# Fitting a nanobody to an SMI1/KNR4 family protein

A hydrophobic patch bordered by charged side chains poses two problems at once. A binder has to cover the oily surface closely enough to exclude water, while leaving each nearby charge either solvated or paired. The site considered here, on an SMI1/KNR4 family protein from Bacillaceae, has this mixture, and the binder is a nanobody.

The target sequence, which may be one domain of the protein: MQAIWAEDNMGISLESATDTTVREAEERLGVVLPLTYVALVKVQNGGSLTANAVPSPSQDIQEPYIEVEELFGIGNGGIYDSPYLIKEWDLPAGIVLFSRTGHSWLAFDYRQTKENPPIVYFEVDAETMEYPLADHFDAFLEMLYVEEGEEWEDADDEDEILTHQAFESINERKE

The starting nanobody: DVQLVESGGGLVQPGGSLRLSCAASESLRRFNIMAWYRQGPGEQRELVAVIVGDVAIDYADSVKGRFTISRDNAKNMVYLLMSNLRPEDTAVYYCNRNSTGPWGQGTQVTVSS

Backbone model:
């Protein structure tokens, strides 16, 4: 059975979240984090997912899917970077960024609520476009699938290559 | 199109235990999330327990340490083991894969002397 977190998450520096970690994050960000997100970060505090694609929310988006490169964990280098990234990328206040694809962002949209937020996609190109993606994070998790073309290889062939590739990917900055 | 049928509710005294069951009409392996919700009289439905995949589990603060969610993919069942029940746990309990519905009829849990 496939795990939610991808097996190639080598070099993740954030420690697993605890109830204390979550409570501190909620105080700092002024929000209630989705219970399903909290469940995930308590197992592993960020990283790549096994099912890492969602269907594009609009025909205006050229690609038929959005690649979910990772889920951000709780901490610096994770969801705590949201205020900085919001300013850097001229995104609206009142959101918490939990993932990226290239120079584009997936966010919890807390602009109208403090808990159980909808999920929005910000496509950053020549201009920034905003697309509703899911009503809640649990609906977003149910949208995840494995994109065709990343088919399963034999496990023996993957152990060495995936570990090396994951390490190199973690060391590369995407900006 | 998927049907989720809750059962196992009943009347129990404070401090008692119940195990709720959720039977699915389709393979649970198709769902990343299974969850239990509850709705007390005049209240909004609230999320009480989640299981994401096979191992990522969390609970609402009000039930943490007393409730245990589990799933049995071979039997297409999700369970909620409730221990040390309190009057404030009185509600209709629902299972679902996300918060958007559709909702089943649920199973009534009443905790009363």
């Amino acid at each position: 059975m496939q795990a939610i977190w991808a097996e190639d998450n080598m070099g993740i520096s954030l420690e697993s979240a605890t109830d204390t970690t979550v409570r501190e994050a909620e105080e700092r960000l002024g929000v209630v984090l989705p219970l399903t997100y909290v469940a995930l970060v308590k197992v592993q505090n960020g990283g790549s997912l096994t099912a890492n694609a969602v269907p594009s929310p609009s025909q205006d988006i050229q690609e038929p899917y959005i690649e979910v490169e990772e889920l951000f964990g709780i901490g610096n280098g994770g969801i705590y970077d949201s205020p900085y990234l919001i300013k850097e990328w001229d995104l609206p206040a009142g959101i918490v960024l939990f993932s990226r694809t290239g120079h584009s962002w997936l966010a919890f949209d807390y602009r109208q609520t403090k808990e159980n937020p909808p999920i929005v996609y910000f496509e950053v190109d020549a201009e920034t476009m905003e697309y509703p993606l899911a009503d809640h994070f649990d609906a977003f998790l149910e949208m995840l699938y494995v994109e065709e073309g990343e088919e399963w290889e034999d496990a023996d062939d993957e152990d060495e290559i995936l570990t090396h590739q994951a390490f190199e990917s973690i060391n590369e900055r995407k900006e | 199109d998927v049907q989720l049928v809750e059962s196992g509710g009943g009347l129990v005294q404070p401090g008692g235990s119940l195990r709720l069951s959720c039977a699915a009409s389709e393979s649970l392996r198709r769902f990343n999330i299974m969850a239990w919700y509850r709705q007390g009289p005049g209240e909004q439905r609230e999320l009480v327990a989640v299981i994401v995949g096979d191992v990522a589990i969390d609970y609402a603060d009000s039930v943490k340490g007393r409730f245990t969610i589990s799933r049995d993919n071979a039997k297409n069942m999700v369970y909620l083991l409730m221990s040390n029940l309190r009057p404030e746990d009185t509600a209709v309990y629902y299972c679902n894969r996300n918060s958007t519905g559709p909702w089943g009829q649920g199973t009534q849990v009443t905790v009363s002397s």

All structures and binding effects here, however plausible, are predictions and have not been measured. Residues are numbered sequentially along each chain, without an antibody numbering scheme.

Two target helices supply most of the site. One carries Leu35, Thr36, Ala39, Leu40 and Lys42, and faces the nanobody's CDR2 loop. The other carries Asp138, Leu141 and Glu142, and meets CDR1 and CDR3. Each mutant is made from the best design so far and compared with it.

## CDR2 and the helix it faces

The first mutant changes the binder's Ala56 to Leu and Asp58 to Tyr. Ala56 rests against the target's Ala39 and Leu40, while Asp58 lies against target Leu35 and Ala39 and forms a salt bridge with Lys42. Computed binding goes down sharply, and the nanobody cannot be placed reliably. Crowding and the loss of a charge pair are both plausible causes.

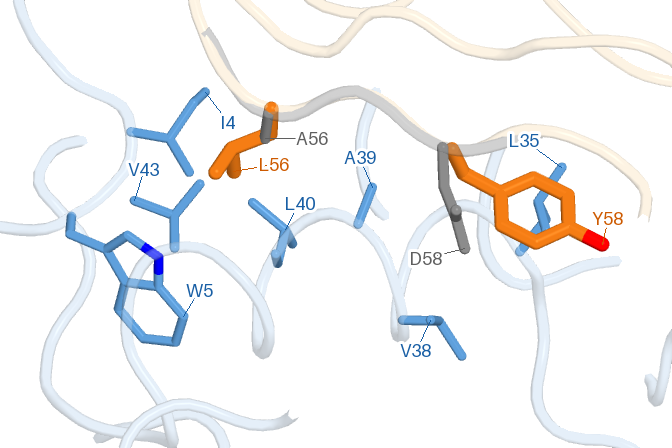
Ala56 to Leu and Asp58 to Tyr, laid onto the earlier pose near target Leu35, Ala39 and Leu40, with old side chains gray, new ones orange and target residues blue. Dashes in these pictures mark polar contacts in a single prediction; the text counts only contacts that most of the models share.

The next pairs Phe31 to Met in CDR1 with Ala56 to Val. Phe31 only grazes the target's Glu142, whereas Ala56 sits directly on the helix. Predicted binding is much weaker, with no dependable model of the complex. Valine may be too wide for the space beside target Ala39 and Leu40, though the methionine could also contribute.

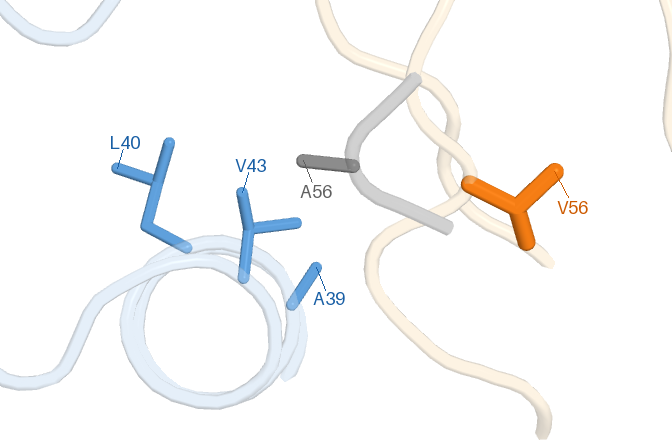
Ala56 to Val, laid onto the earlier pose beside target Ala39, Leu40 and Val43.

Ile57 to Leu alters a CDR2 residue that just brushes the target's Ala39. Predicted affinity decreases greatly, and no trustworthy arrangement emerges. So faint a contact does not explain the result. Isoleucine branches at its beta carbon and favors an extended backbone, so it may help hold its neighbors in position.

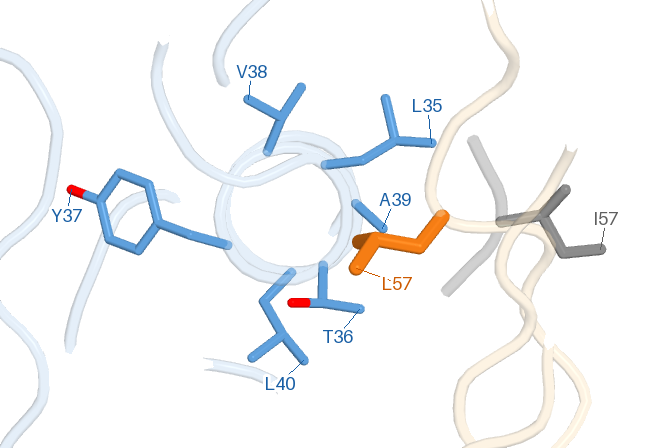
Ile57 to Leu, laid onto the earlier pose along target Leu35 to Leu40.

Asp58 to Leu replaces the binder's partner for target Lys42, an aspartate that also lies near the like-charged target Asp19. Computed binding drops steeply, leaving the new contacts uncertain. Because this replacement comes alone, it suggests that the salt bridge is worth more than extra hydrophobic surface or relief from repulsion. The starting nanobody remains the best design so far.

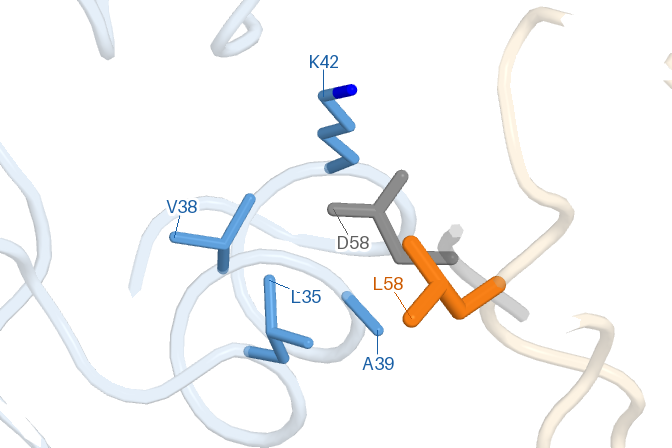
Asp58 to Leu, with target Leu35, Val38, Ala39 and Lys42.

## The hydrophobic center and its rim

Ile33 to Val trims one carbon from a CDR1 side chain. The isoleucine spans both target helices, touching Thr36, Asp138, Leu141 and Glu142, and its backbone hydrogen-bonds to Glu142. Predicted binding is much stronger, and Val33 is carried forward.

The nanobody shifts on the target. Valine keeps the backbone bond and the contacts with target Leu141 and Glu142, while the binder's Asn98 gains a contact with target Ala139. The smaller side chain touches less of the target, but it may let the surrounding loops settle more comfortably.

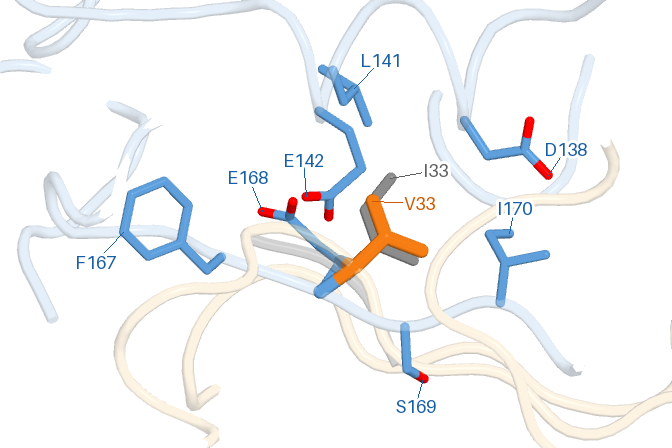
Ile33 to Val near target Asp138, Leu141 and Glu142, with the old binder laid onto the new pose.

In CDR2, Asp54 to Glu comes with Ile57 to Thr. In the current pose, Asp54 scarcely reaches the target's Met1, and Ile57 skims its Ala39. Predicted affinity increases, so both replacements join the best design so far.

The pose moves again. Glu54 lies against target Met1, Thr57 lightly touches target Ala39 and Lys42, and Val33 picks up target Thr36. CDR3 gives up contacts with target Ala139 and Asp135. Glutamate's longer reach may help, and threonine preserves beta branching, but their contributions cannot be separated.

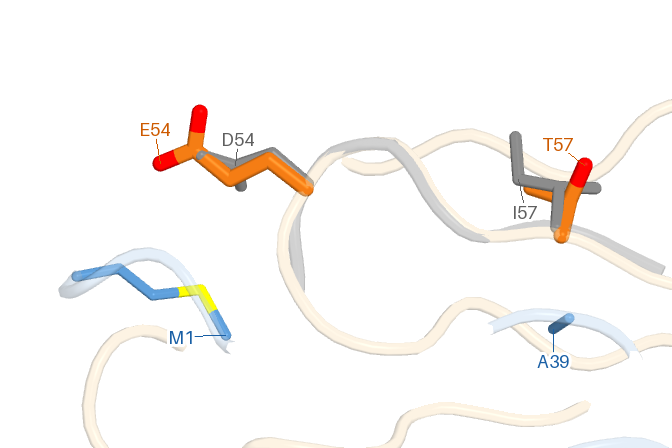
Asp54 to Glu and Ile57 to Thr, with target Met1 and Ala39.

Another mutant combines Val52 to Glu in CDR2 with Asn98 to Ile in CDR3. Val52 nestles among the target's Ile4, Thr36, Leu40 and Leu141, and Asn98 touches its Asp138. Computed binding goes far down, and no reliable complex is found. Burying a carboxylate among hydrophobic side chains is costly, which makes Glu52 the likelier cause, although it is not tested alone.

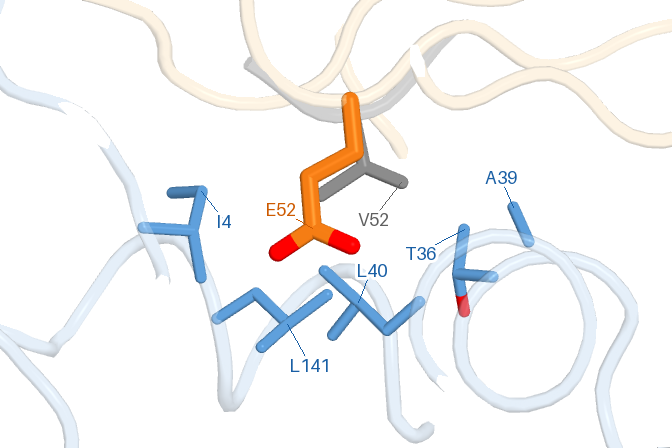
Val52 to Glu, laid onto the earlier pose among target Ile4, Thr36, Leu40 and Leu141.

Phe31 to Val and Gly53 to Lys change two binder residues near the target's N terminus. Phe31 has glancing contacts with target Met1 and Glu142, and Gly53 with target Met1 and Ile4. The result is a large decrease in predicted affinity, with the nanobody's position unresolved. The CDR2 turn may need glycine's small size or backbone freedom, and Phe31 may support the shape of CDR1.

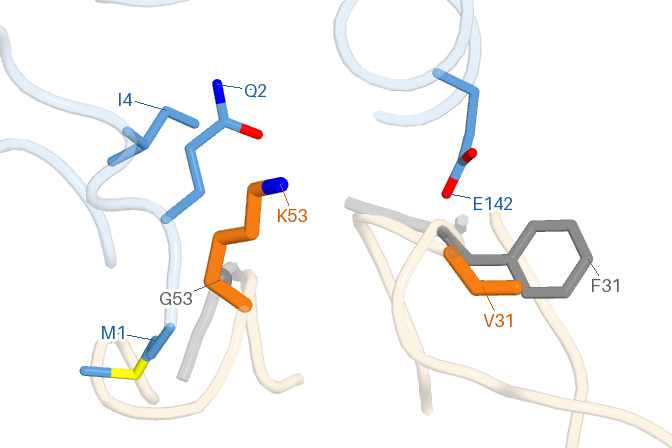
Gly53 to Lys and Phe31 to Val, with target Met1, Gln2, Ile4 and Glu142.

Next come Arg30 to Glu in CDR1 and Thr57 to Leu in CDR2. Arg30 hardly meets the target's Glu142, and Thr57 is at the fringe of its Ala39 and Lys42. Predicted binding is far weaker, and the new contacts cannot be read. Leucine at binder position 57 has already fared poorly alone, and reversing a charge near an acidic helix may add a penalty.

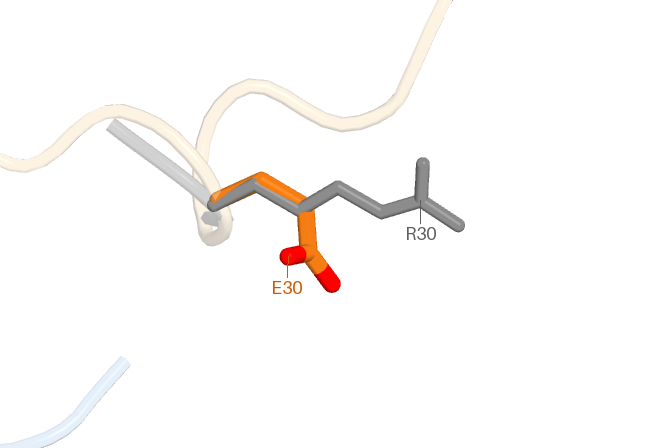
Arg30 to Glu, laid onto the earlier pose, with no target residue close enough to be drawn.

Ala56 to Ser adds a hydroxyl to CDR2, while the accompanying Tyr59 to Phe removes one. Ala56 contacts the target's Ala39 and Leu40, and Tyr59 grazes its Leu35. Computed binding falls a long way. Both new residues keep the same partners, so the contacts do not explain the loss. Serine's hydroxyl may be poorly solvated against the helix, or tyrosine's may matter within the nanobody.

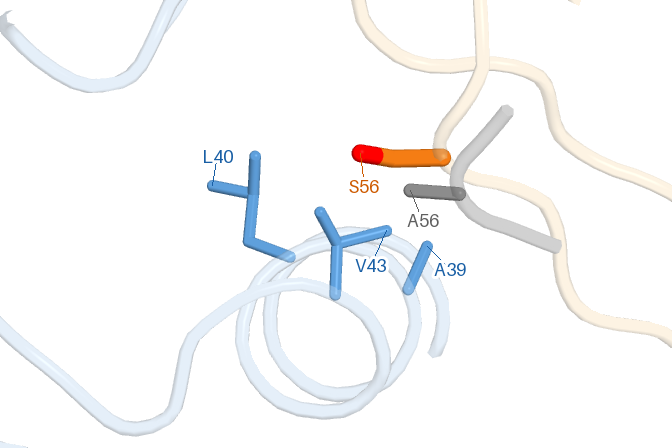
Ala56 to Ser, beside target Ala39, Leu40 and Val43.

Also in CDR2, Gly53 to Pro is paired with Thr57 to Ser. The glycine lightly touches target Met1 and Ile4, and the threonine target Ala39 and Lys42. Predicted affinity decreases sharply, without a credible bound arrangement. Proline restricts the backbone and serine lacks a beta branch, so either could reshape the loop.

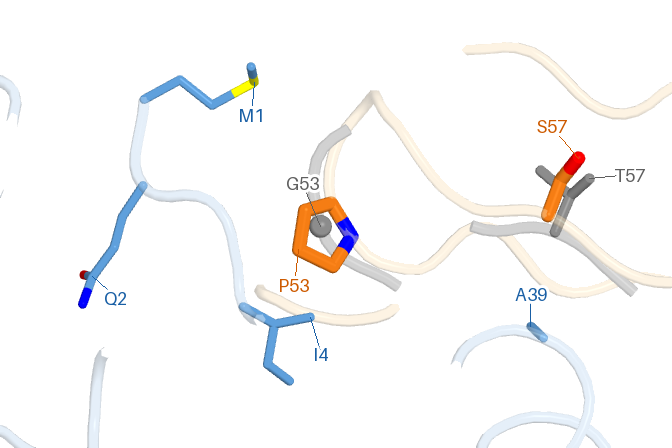
Gly53 to Pro and Thr57 to Ser, with target Met1, Gln2, Ile4 and Ala39.

## The polar edges of the site

Phe31 to Leu and Asn32 to Glu alter neighbors in CDR1. Phe31 skims the target's Met1 and Glu142. Asn32 touches target Ile4, hydrogen-bonds to the backbone of target Leu141, and uses its own backbone to bond to target Glu142. Predicted binding becomes much weaker.

Leu31 still brushes target Met1 and Glu32 still meets target Ile4, but both hydrogen bonds vanish, as does the contact between Val33 and target Thr36. A likely reason is that glutamate's charged side chain cannot donate a hydrogen bond to a backbone carbonyl and is repelled by nearby acids.

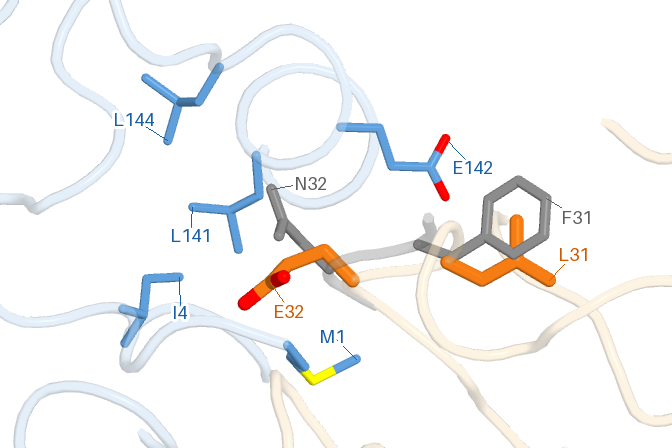
Asn32 to Glu and Phe31 to Leu, with target Met1, Ile4, Leu141, Glu142 and Leu144.

Phe31 to Ile revisits that lightly engaged position, together with Ser99 to Asn in CDR3. Ser99 hydrogen-bonds to the target's Asp138 through both its backbone and its side chain. Computed binding goes down. Ile31 keeps the same faint contacts, while Asn99 loses both bonds and only grazes target His136. The lost bonds offer an explanation, though removing the aromatic ring may also count.

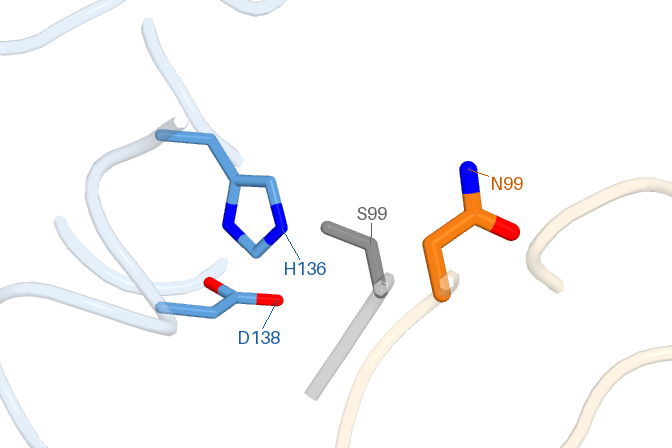
Ser99 to Asn, with target His136 and Asp138.

Ala56 to Glu and Asp58 to Asn move a negative charge along CDR2. Ala56 sits against target Ala39 and Leu40, while Asp58 now touches target Val38 and Ala39 and pairs with Lys42. Predicted affinity decreases steeply, and the binding geometry is uncertain. Asparagine cannot form the salt bridge, and glutamate probably fits poorly in alanine's small hydrophobic space.

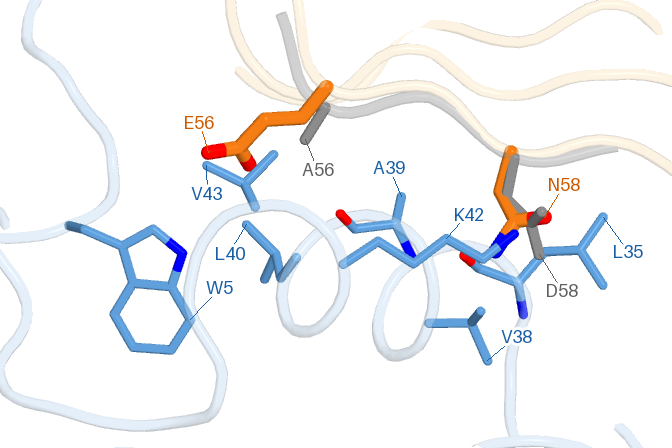
Asp58 to Asn and Ala56 to Glu, laid onto the earlier pose near target Val38, Ala39, Leu40 and Lys42.

The binder's Val33 to Pro comes with Asn98 to Ser. Val33 contacts the target's Thr36, Asp138 and Leu141 and makes a backbone hydrogen bond to its Glu142. Asn98 leans on target Asp138. Computed binding is essentially unchanged, and neither replacement is kept.

In a shifted pose, Pro33 touches all four of valine's partners but has no backbone NH to donate, and Ser98 finds no lasting partner. The binder's Asn32 loses its hydrogen bonds and its contact with target Ile4. Meanwhile, binder Arg30 reaches target Gln2 and Ile4 and bonds to the backbone of target Ala3. These gains and losses appear to cancel.

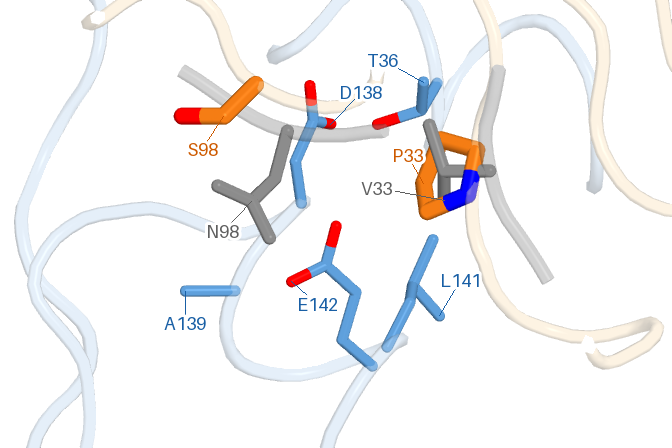
Val33 to Pro and Asn98 to Ser, with target Thr36, Asp138, Ala139, Leu141 and Glu142.

Arg29 to Ser and Asn32 to Arg move a positive charge along CDR1. Arg29 rests on the target's Met1, while Asn32 touches its Ile4 and hydrogen-bonds with its Leu141 and Glu142. Predicted binding is stronger, and both replacements are kept.

Ser29 makes only slight contact with target Met1. Arg32 preserves the asparagine's interactions and extends to target Leu144, lying against it and bonding to its backbone. A long hydrogen-bond donor plausibly suits the carbonyls at the end of this helix, though Ser29 may share the credit.

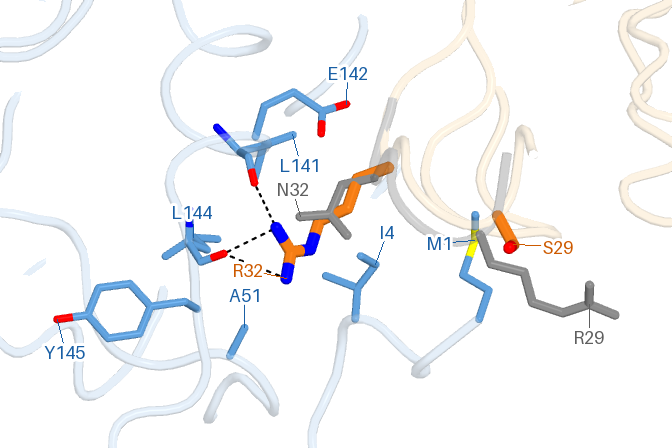
Asn32 to Arg and Arg29 to Ser, with target Met1, Ile4, Leu141, Glu142 and Leu144.

## The whole interface

The best design overall carries Arg29 to Ser, Asn32 to Arg, Ile33 to Val, Asp54 to Glu and Ile57 to Thr. Its predicted binding is much stronger than the starting nanobody's, and its interface is modelled with confidence.

Its sequence: DVQLVESGGGLVQPGGSLRLSCAASESLSRFRVMAWYRQGPGEQRELVAVIVGEVATDYADSVKGRFTISRDNAKNMVYLLMSNLRPEDTAVYYCNRNSTGPWGQGTQVTVSS

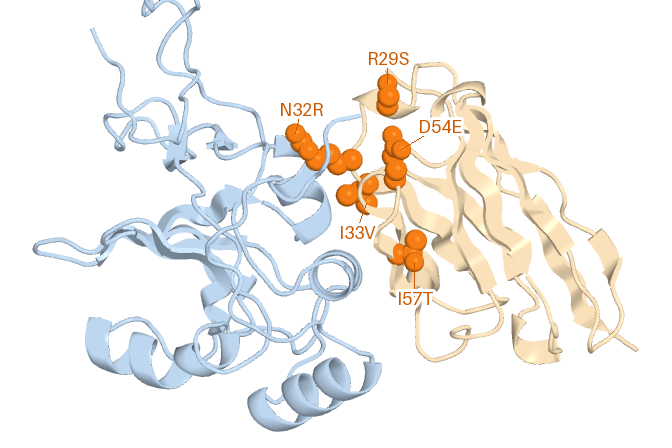
The final complex, with the target pale blue, the binder pale orange and side chains that differ from the start as orange spheres.

## What this target wants

At the center, the predictions favor compact hydrophobic side chains. The binder's Val33, Val52 and Ala56 cover the target's Ile4, Thr36, Ala39, Leu40 and Leu141, while binder Leu47 and Val50 cover target Leu35. Valine outperforms isoleucine at position 33, and every mutant with a larger or more polar residue at 52 or 56 fares badly, though each carries a second replacement.

At the edges, they favor complementary polar groups. These include binder Asp58 for target Lys42, and a long hydrogen-bond donor such as Arg32 for the backbone of target Leu141 and Leu144. Binder Glu54 reaches target Met1, and binder Lys64, which is never varied, pairs with target Asp19.

Within the binder's loops, the predictions favor a beta-branched residue at 57 and, on the evidence of paired replacements only, keeping Phe31, Gly53 and Ser99. They argue against leucine at 57, against removing the charge at 58, and against placing an acid at 32, 52 or 56.